# Editing a minibinder against a DUF5753 domain-containing protein

The target is a DUF5753 domain-containing protein from Actinosynnema.

Target sequence: MTEREGDWDENVPVYTVEGFRALVRALVVDEMPRLFAVVYERIPRREVEVAAYGMAFPDRAELIAPDGTHRMTSSSADQATALLTAGTGDEQVKARLVWMEDLAGALG

Starting binder: VRRRSGPNSPATRFWRRLARLAAAGAIPGVNPSATVPADDDDEEDLRKLLAFLRKNPGDVRVVTQ

Predicted structure:
């Protein structure tokens, strides 16, 4: 199974276990997209549902319907949220962007 | 009261409308590739969604699973 991979260098030294774990963590942290959800809220504070989950990359956002039946790519989480607001068909329903990192900070 | 998505929820209707537009080739940069879903919702809501998409050509791609 193991054949040469295209751009991977054959001359890379073997790291220590600890050093390699640190490299993996740094890579994942550096490249991890920001996780978010878009929620529909029936104004004023009547009902909520998750309308989409998403990952925000530097150049795009990838969204998926909560039941997995559809997905879309958008230029950004903010643009996707605007699209979801425009697509409600109900002026009493608004989309709100919720970042996962903000939820982690809201410990009560 | 907190609610999960249901078959007629705003989220379910949004994704059906978006998928319907994509299947019909109405989203800029998306070609028709499948039969349009049979469920017809409010035509005005589809028109509003399409108008927004036309303002943002090329930024949205939709895949139905």
């Amino acid at each position: 199974m193991t054949e040469r991979e295209g751009d991977w260098d054959e001359n890379v030294p073997v790291y220590t276990v600890e050093g390699f774990r640190a490299l993996v963590r740094a890579l994942v942290v550096d490249e991890m997209p920001r996780l978010f959800a878009v929620v529909y809220e029936r104004i004023p504070r009547r009902e909520v549902e998750v309308a989409a989950y998403g990952m925000a990359f530097p150049d795009r956002a990838e969204l998926i319907a909560p039941d997995g039946t559809h997905r879309m790519t958008s230029s950004s989480a903010d643009q996707a949220t605007a699209l979801l607001t425009a697509g409600t068909g109900d002026e009493q329903v608004k989309a709100r962007l919720v970042w996962m990192e903000d939820l982690a900070g809201a410990l009560g | 009261v907190r609610r999960r998505s249901g078959p007629n929820s705003p989220a379910t209707r949004f994704w059906r409308r978006l998928a319907r537009l994509a299947a019909a080739g109405a989203i800029p940069g998306v070609n028709p590739s499948a039969t349009v879903p049979a469920d017809d919702d409010d035509e005005e809501d589809l028109r509003k969604l399409l108008a927004f998409l036309r303002k943002n050509p090329g930024d949205v791609r939709v895949v139905t699973q």

All structures and binding outcomes here are computer predictions, not measurements.

## Val62 to Glu

What happens when Val62, in the binder's strand, becomes Glu?

The design is predicted to bind better and becomes the parent sequence. Val62 only grazes target Arg71 and Met72, whereas Glu62 forms a backbone hydrogen bond with target Thr73. Binder Arg61 now packs against Thr73 too, while binder Val63 loses its pairing with Arg71. The gain may reflect a repositioned strand more than the new charge.

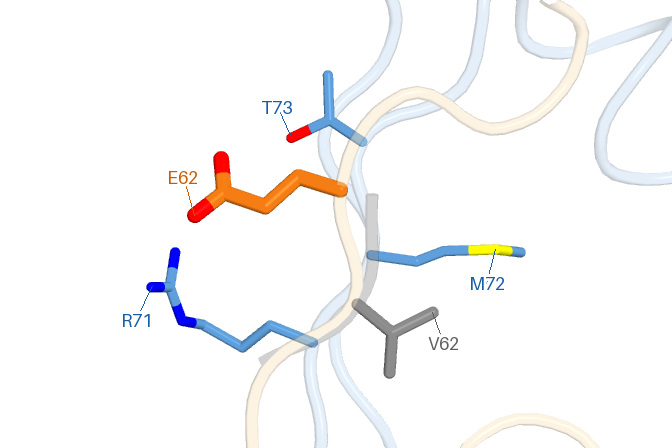
Val62 to Glu near target Arg71, Met72 and Thr73, with the old side chain gray, the new one orange and target residues blue. Only one of the repeated predictions is pictured each time, with dashes for its possible hydrogen bonds; the text goes by what most predictions agree on, which may be fewer bonds.

## Gly58 to Glu

How does Glu fare in place of the loop residue Gly58?

It is predicted to bind worse and is set aside. Glu58 turns a faint contact with target Ser75 into a backbone hydrogen bond, but neighbouring Asp59 loses its own backbone bond to that serine. In this setting, the exchange may be unfavorable.

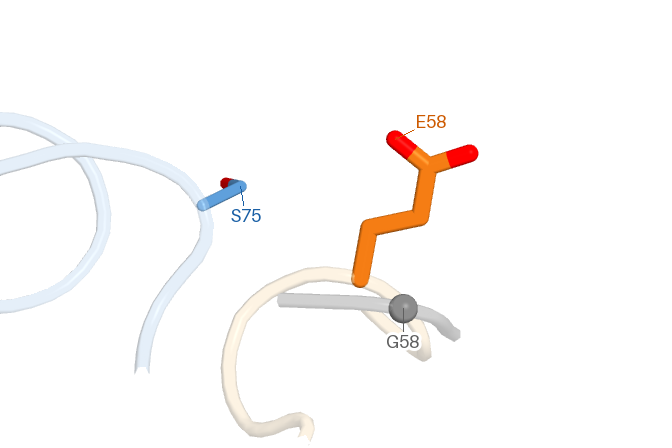
Gly58 to Glu beside target Ser75.

## Thr64 to Val

What comes of changing Thr64 to Val in the strand?

Predicted binding is about the same, so the parent sequence stays. Both residues pair with the backbone of target Arg71. Val replaces threonine's additional hydrogen bond with packing, and binder Glu62 gains a salt bridge to Arg71. The hydroxyl appears dispensable.

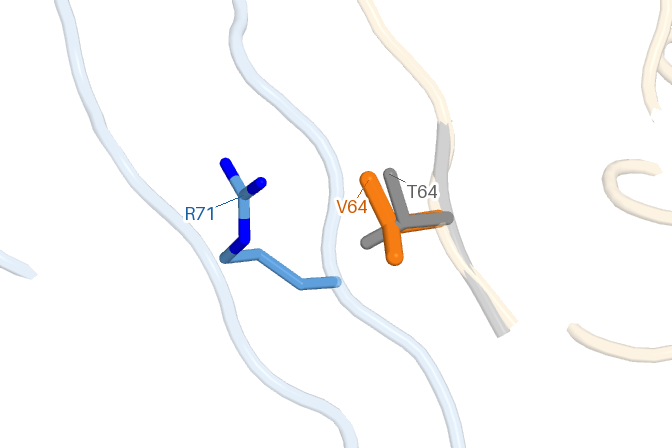
Thr64 to Val beside target Arg71.

## Phe14 to Leu, Leu18 to Tyr, Leu49 to Ile, Gly58 to Ala

What do three edits in the binder's helices and one in a loop do together?

The variant is predicted to bind much worse, has no reliable placement on the target, and is dropped. In the parent sequence, Phe14 lies against target Tyr40, Met72, Leu83, Leu84 and Gly87. Binder Leu18 and Leu49 touch Met72 and Leu83, respectively. Reshaping this hydrophobic cluster plausibly spoils the fit, though no single edit can be blamed.

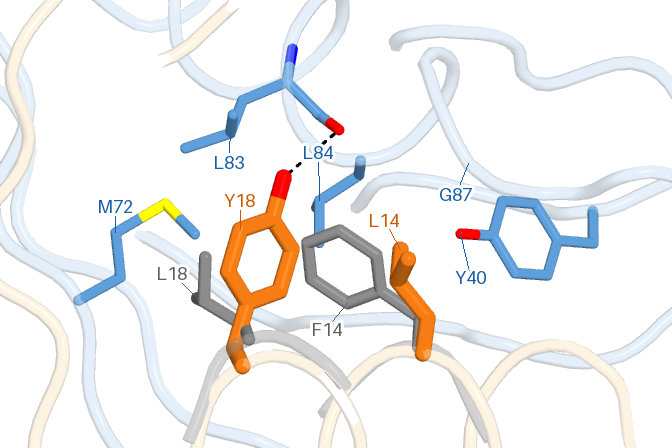
Phe14 to Leu and Leu18 to Tyr with target Tyr40, Met72, Leu83, Leu84 and Gly87.

## Arg17 to Gln, Ala19 to Gly, Leu53 to Asn, Gln65 to Glu

How does the binder respond to these edits in its helices and last residue?

It is predicted to bind far worse, and none is kept. Gln17 lacks arginine's hydrogen bonds to the backbone of target Gly87 and Thr88. Polar Asn53 gives up leucine's packing against target Leu83, and Glu65 still touches target His70 but loses its hydrogen bond. Gly19 may also loosen the first helix. Any of these could contribute.

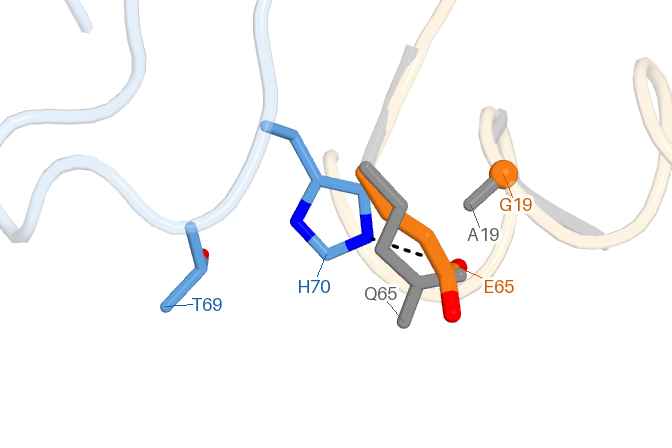
Gln65 to Glu and Ala19 to Gly near target Thr69 and His70.

## Arg2 to Leu, Ser9 to Thr, Phe14 to Tyr, Trp15 to Met

What follows when two loop residues and two first-helix aromatics change?

This combination is predicted to bind much worse and is discarded, with no dependable bound structure. In the parent sequence, Trp15 hydrogen-bonds to the backbone of target Ala51 and packs against target Leu63, Ile64, Ala65, His70, Arg71 and Met72. Met lacks both its broad ring and its hydrogen-bond donor. Tyr14 also brings a hydroxyl toward a largely nonpolar patch, and Thr9 may disturb serine's bond to target Glu49, so the cause remains uncertain.

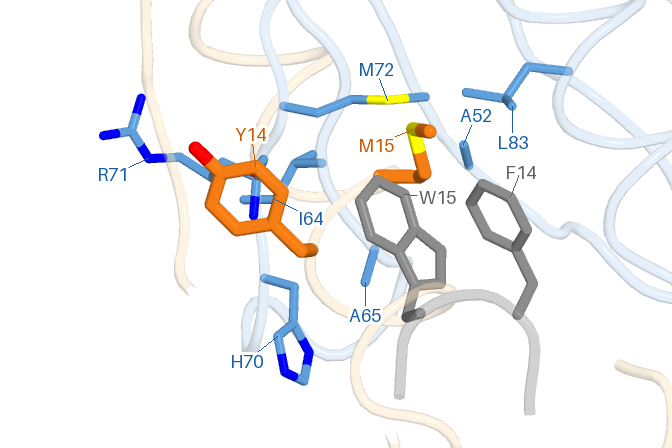
Trp15 to Met and Phe14 to Tyr, overlaid on the earlier design's pose, with target Ala52, Ile64, Ala65, His70, Arg71, Met72 and Leu83.

## Arg13 to Glu

Does reversing the charge at Arg13, in the first helix, matter?

The design is predicted to bind about as well as before, and the edit is not adopted. Arg13 only brushes target Thr88 and Glu13 makes no lasting contact, so little seems to depend on this side chain.

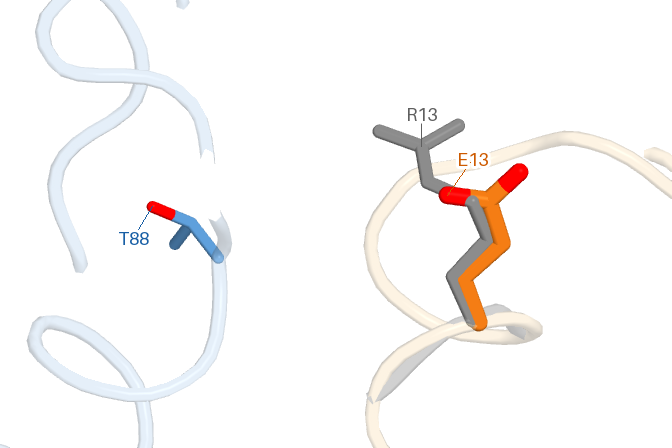
Arg13 to Glu near target Thr88.

## Trp15 to Val

What is the effect of Val alone at position 15?

The binder is predicted to bind far worse and no longer docks convincingly, so Trp stays. Small, branched Val can neither cover the surface around target Ile64, His70 and Met72 nor donate a side-chain hydrogen bond to target Ala51. This suggests that Trp15 is an anchor.

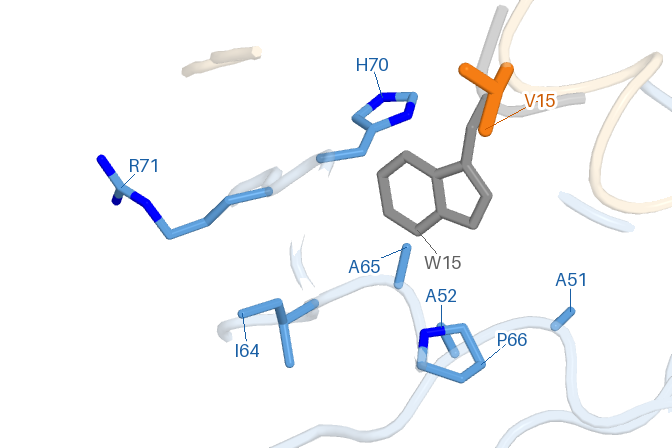
Trp15 to Val with target Ala51, Ala52, Ile64, Ala65, Pro66, His70 and Arg71.

## Arg17 to Lys, Phe52 to Tyr, Gly58 to Glu, Thr64 to Val

What happens when two new helix edits join two edits already tried singly?

Together they are predicted to bind better, and all four enter the parent sequence. Lys17 keeps the bond to target Gly87 but not Thr88. Tyr52 still packs against target Leu83 and Ala86, losing Ala82, and Val64 again rests on target Arg71.

Glu58 now bonds to both target Ser75 and Gln79, while binder Asp59 and Val60 gain packing against Leu83. A better-seated loop may explain the gain, but no edit can take sole credit. Glu58 was unfavorable alone, so its effect may depend on its surroundings.

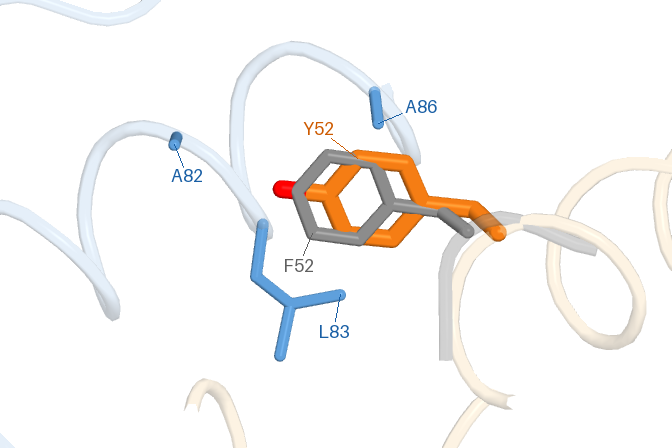
Phe52 to Tyr beside target Ala82, Leu83 and Ala86.

## Arg2 to Ala, Pro10 to Thr, Thr35 to Gln, Glu58 to Tyr

How do three loop edits fare alongside one at the start of the first helix?

The result is predicted to bind worse and is not kept. Thr10 trades proline's contact with target Val93 for Thr88 and adds a backbone bond to target Glu49, while binder Ser5 loses its bond to Glu49. Tyr58 keeps one bond to target Ser75 but none to Gln79. Positions 2 and 35 hardly engage the target, making 10 and 58 the likelier causes.

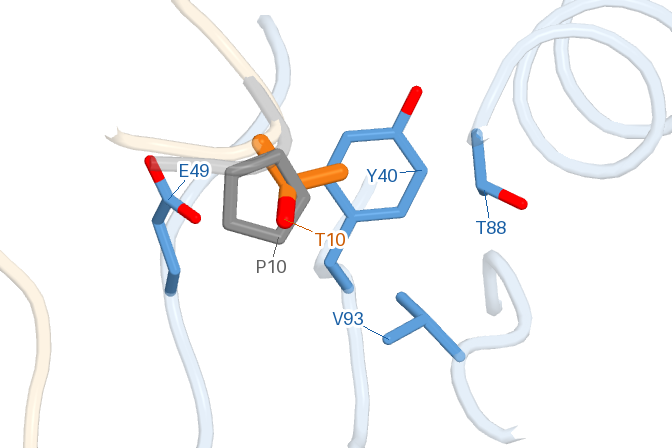
Pro10 to Thr with target Tyr40, Glu49, Thr88 and Val93.

## Ala11 to Lys, Asp59 to Lys, Glu62 to Val, Gln65 to Ile

What do two lysines and two branched hydrophobic residues bring?

The design is predicted to bind much worse, so the parent sequence stands. Yet Lys11 adds a salt bridge to target Glu49, and Lys59 a hydrogen bond to target Gln79. Val62 keeps the backbone pairing with target Thr73, and Ile65 still touches target His70. The contacts do not explain the loss.

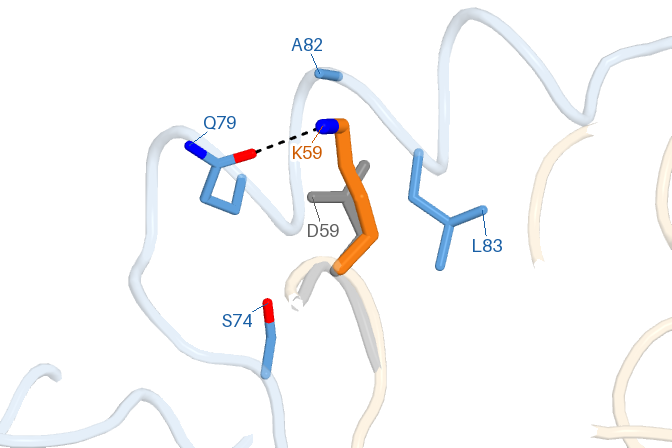
Asp59 to Lys with target Ser74, Gln79, Ala82 and Leu83.

## Arg2 to Ile

What does Ile do in place of Arg2, near the binder's N-terminus?

Predicted binding hardly changes, and Arg stays. Either side chain only skims target Val48, so this loop position appears peripheral.

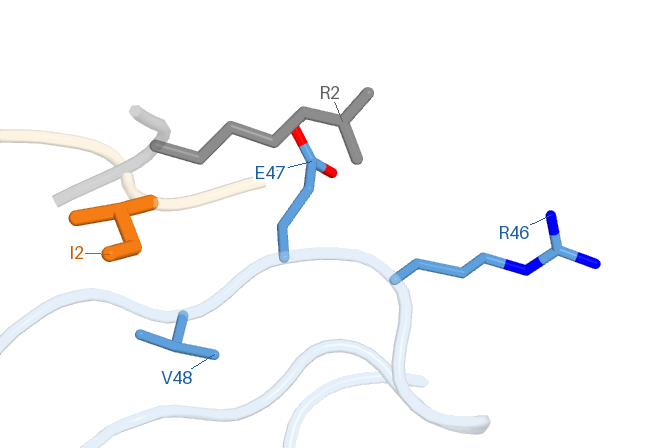
Arg2 to Ile near target Arg46, Glu47 and Val48.

## Trp15 to Tyr

How does a different aromatic residue perform at position 15?

With Tyr, the binder is predicted to bind worse, and the edit is dropped. Tyr15 preserves the hydrogen bond to target Ala51 and packing against Ala65 and His70, but loses target Leu63, Ile64, Arg71 and Met72. Its smaller ring seems to do only part of tryptophan's job.

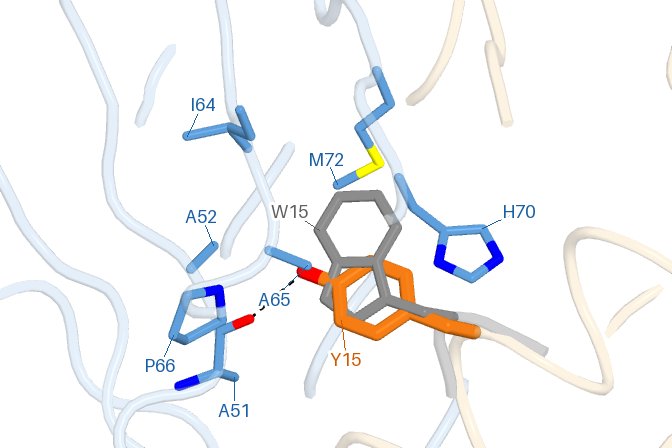
Trp15 to Tyr with target Ala51, Ala52, Ile64, Ala65, Pro66, His70 and Met72.

## Trp15 to Met

What does Met at position 15 do on its own?

This variant is predicted to bind far worse, and Trp remains. Met15 packs only against target His70, and the bond to target Ala51 disappears. Hydrophobicity alone appears insufficient, and this edit could by itself account for the earlier loss in the combination containing it.

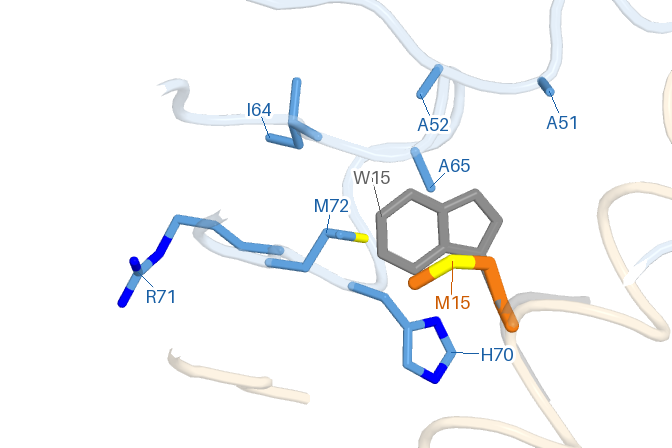
Trp15 to Met with target Ala51, Ala52, Ile64, Ala65, His70, Arg71 and Met72.

## Pro32 to Val, Tyr52 to Phe, Glu62 to Thr, Val63 to Ser

What results from editing a loop, the second helix and the strand at once?

The binder is predicted to bind much worse, with no trustworthy docked structure, and the edits are discarded. Pro32 has no lasting target contact and Val63 only a faint one, but both might support the binder's fold. Thr62 could disturb the pairing with target Thr73. Phe52 sat against target Leu83 in earlier designs, making it a less likely cause.

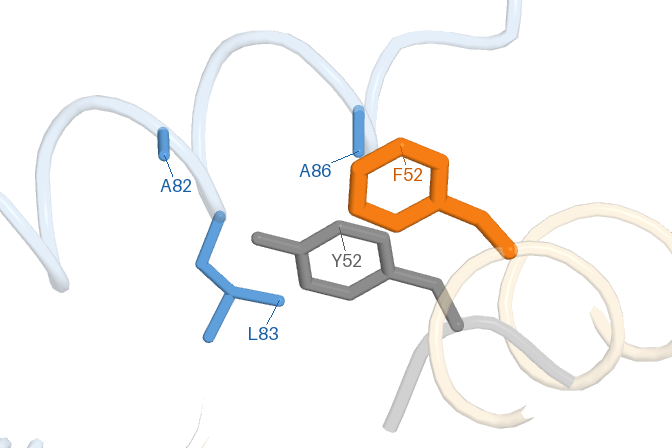
Tyr52 to Phe beside target Ala82, Leu83 and Ala86.

## Asp59 to Val

What happens when Asp59, in the loop before the strand, becomes Val?

The design is predicted to bind better, and Val59 is carried forward. It retains the backbone bond to target Ser74 and packing against target Gln79 and Leu83. It also takes over a backbone pairing with target Ser75 from binder Glu58. Binder Phe14 regains contact with target Met72, though binder Val60 loses its packing. A nonpolar side chain probably suits Leu83 better than a carboxylate does.

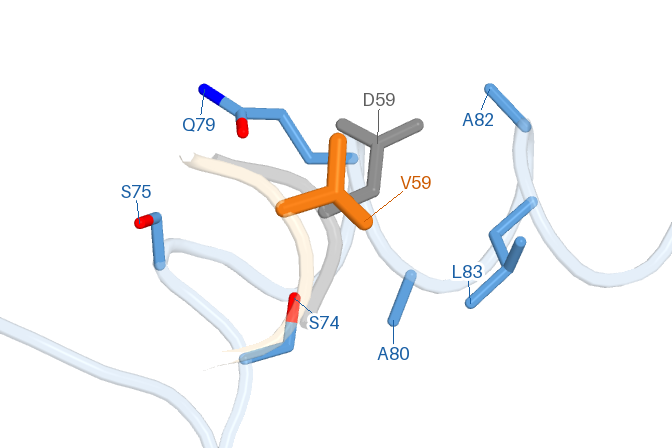
Asp59 to Val with target Ser74, Ser75, Gln79, Ala80, Ala82 and Leu83.

## The resulting design

The best design carries Arg17 to Lys, Phe52 to Tyr, Gly58 to Glu, Asp59 to Val, Glu62 in place of Val, and Thr64 to Val. It is predicted to bind far better than the starting binder, with a confidently modelled interface.

Final sequence: VRRRSGPNSPATRFWRKLARLAAAGAIPGVNPSATVPADDDDEEDLRKLLAYLRKNPEVVREVVQ

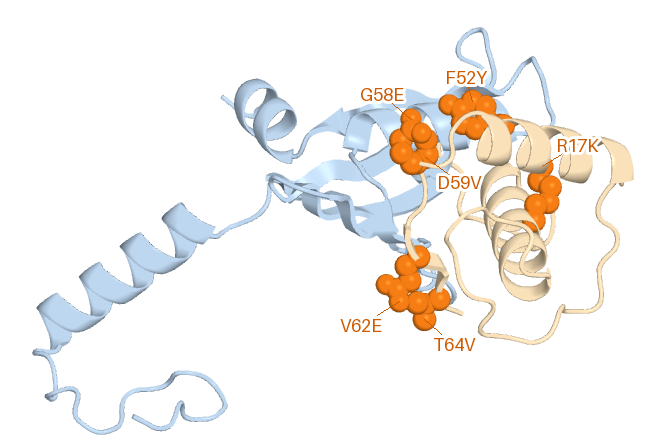
The whole final complex, with the target pale blue, the binder pale orange and side chains that differ from the start as orange spheres.

## What does this target want from a binder?

Most clearly, the predictions favor Trp at binder position 15, combining broad packing with a hydrogen bond to the backbone of target Ala51. Tyr is a partial substitute, while Met and Val are much poorer. Binder Phe14, Leu18, Tyr52 and Leu53 cover the hydrophobic surface around target Met72 and Leu83, though none is tested singly.

The models also favor backbone pairing along target Arg71 to Ser75, supplied by binder Val59, Arg61, Glu62 and Val64. Nonpolar Val is preferred to Asp at 59, and Glu to Val at 62, while 64 accepts Thr or Val. At the edges, binder Arg3 forms a salt bridge with target Glu47, binder Ser5 and Ser9 bond to target Glu49, and binder Lys17 reaches the backbone of target Gly87.

Positions 2 and 13 appear tolerant. The predictions argue against shrinking Trp15, reshaping several hydrophobic contacts at once, or assuming that an added salt bridge means tighter binding.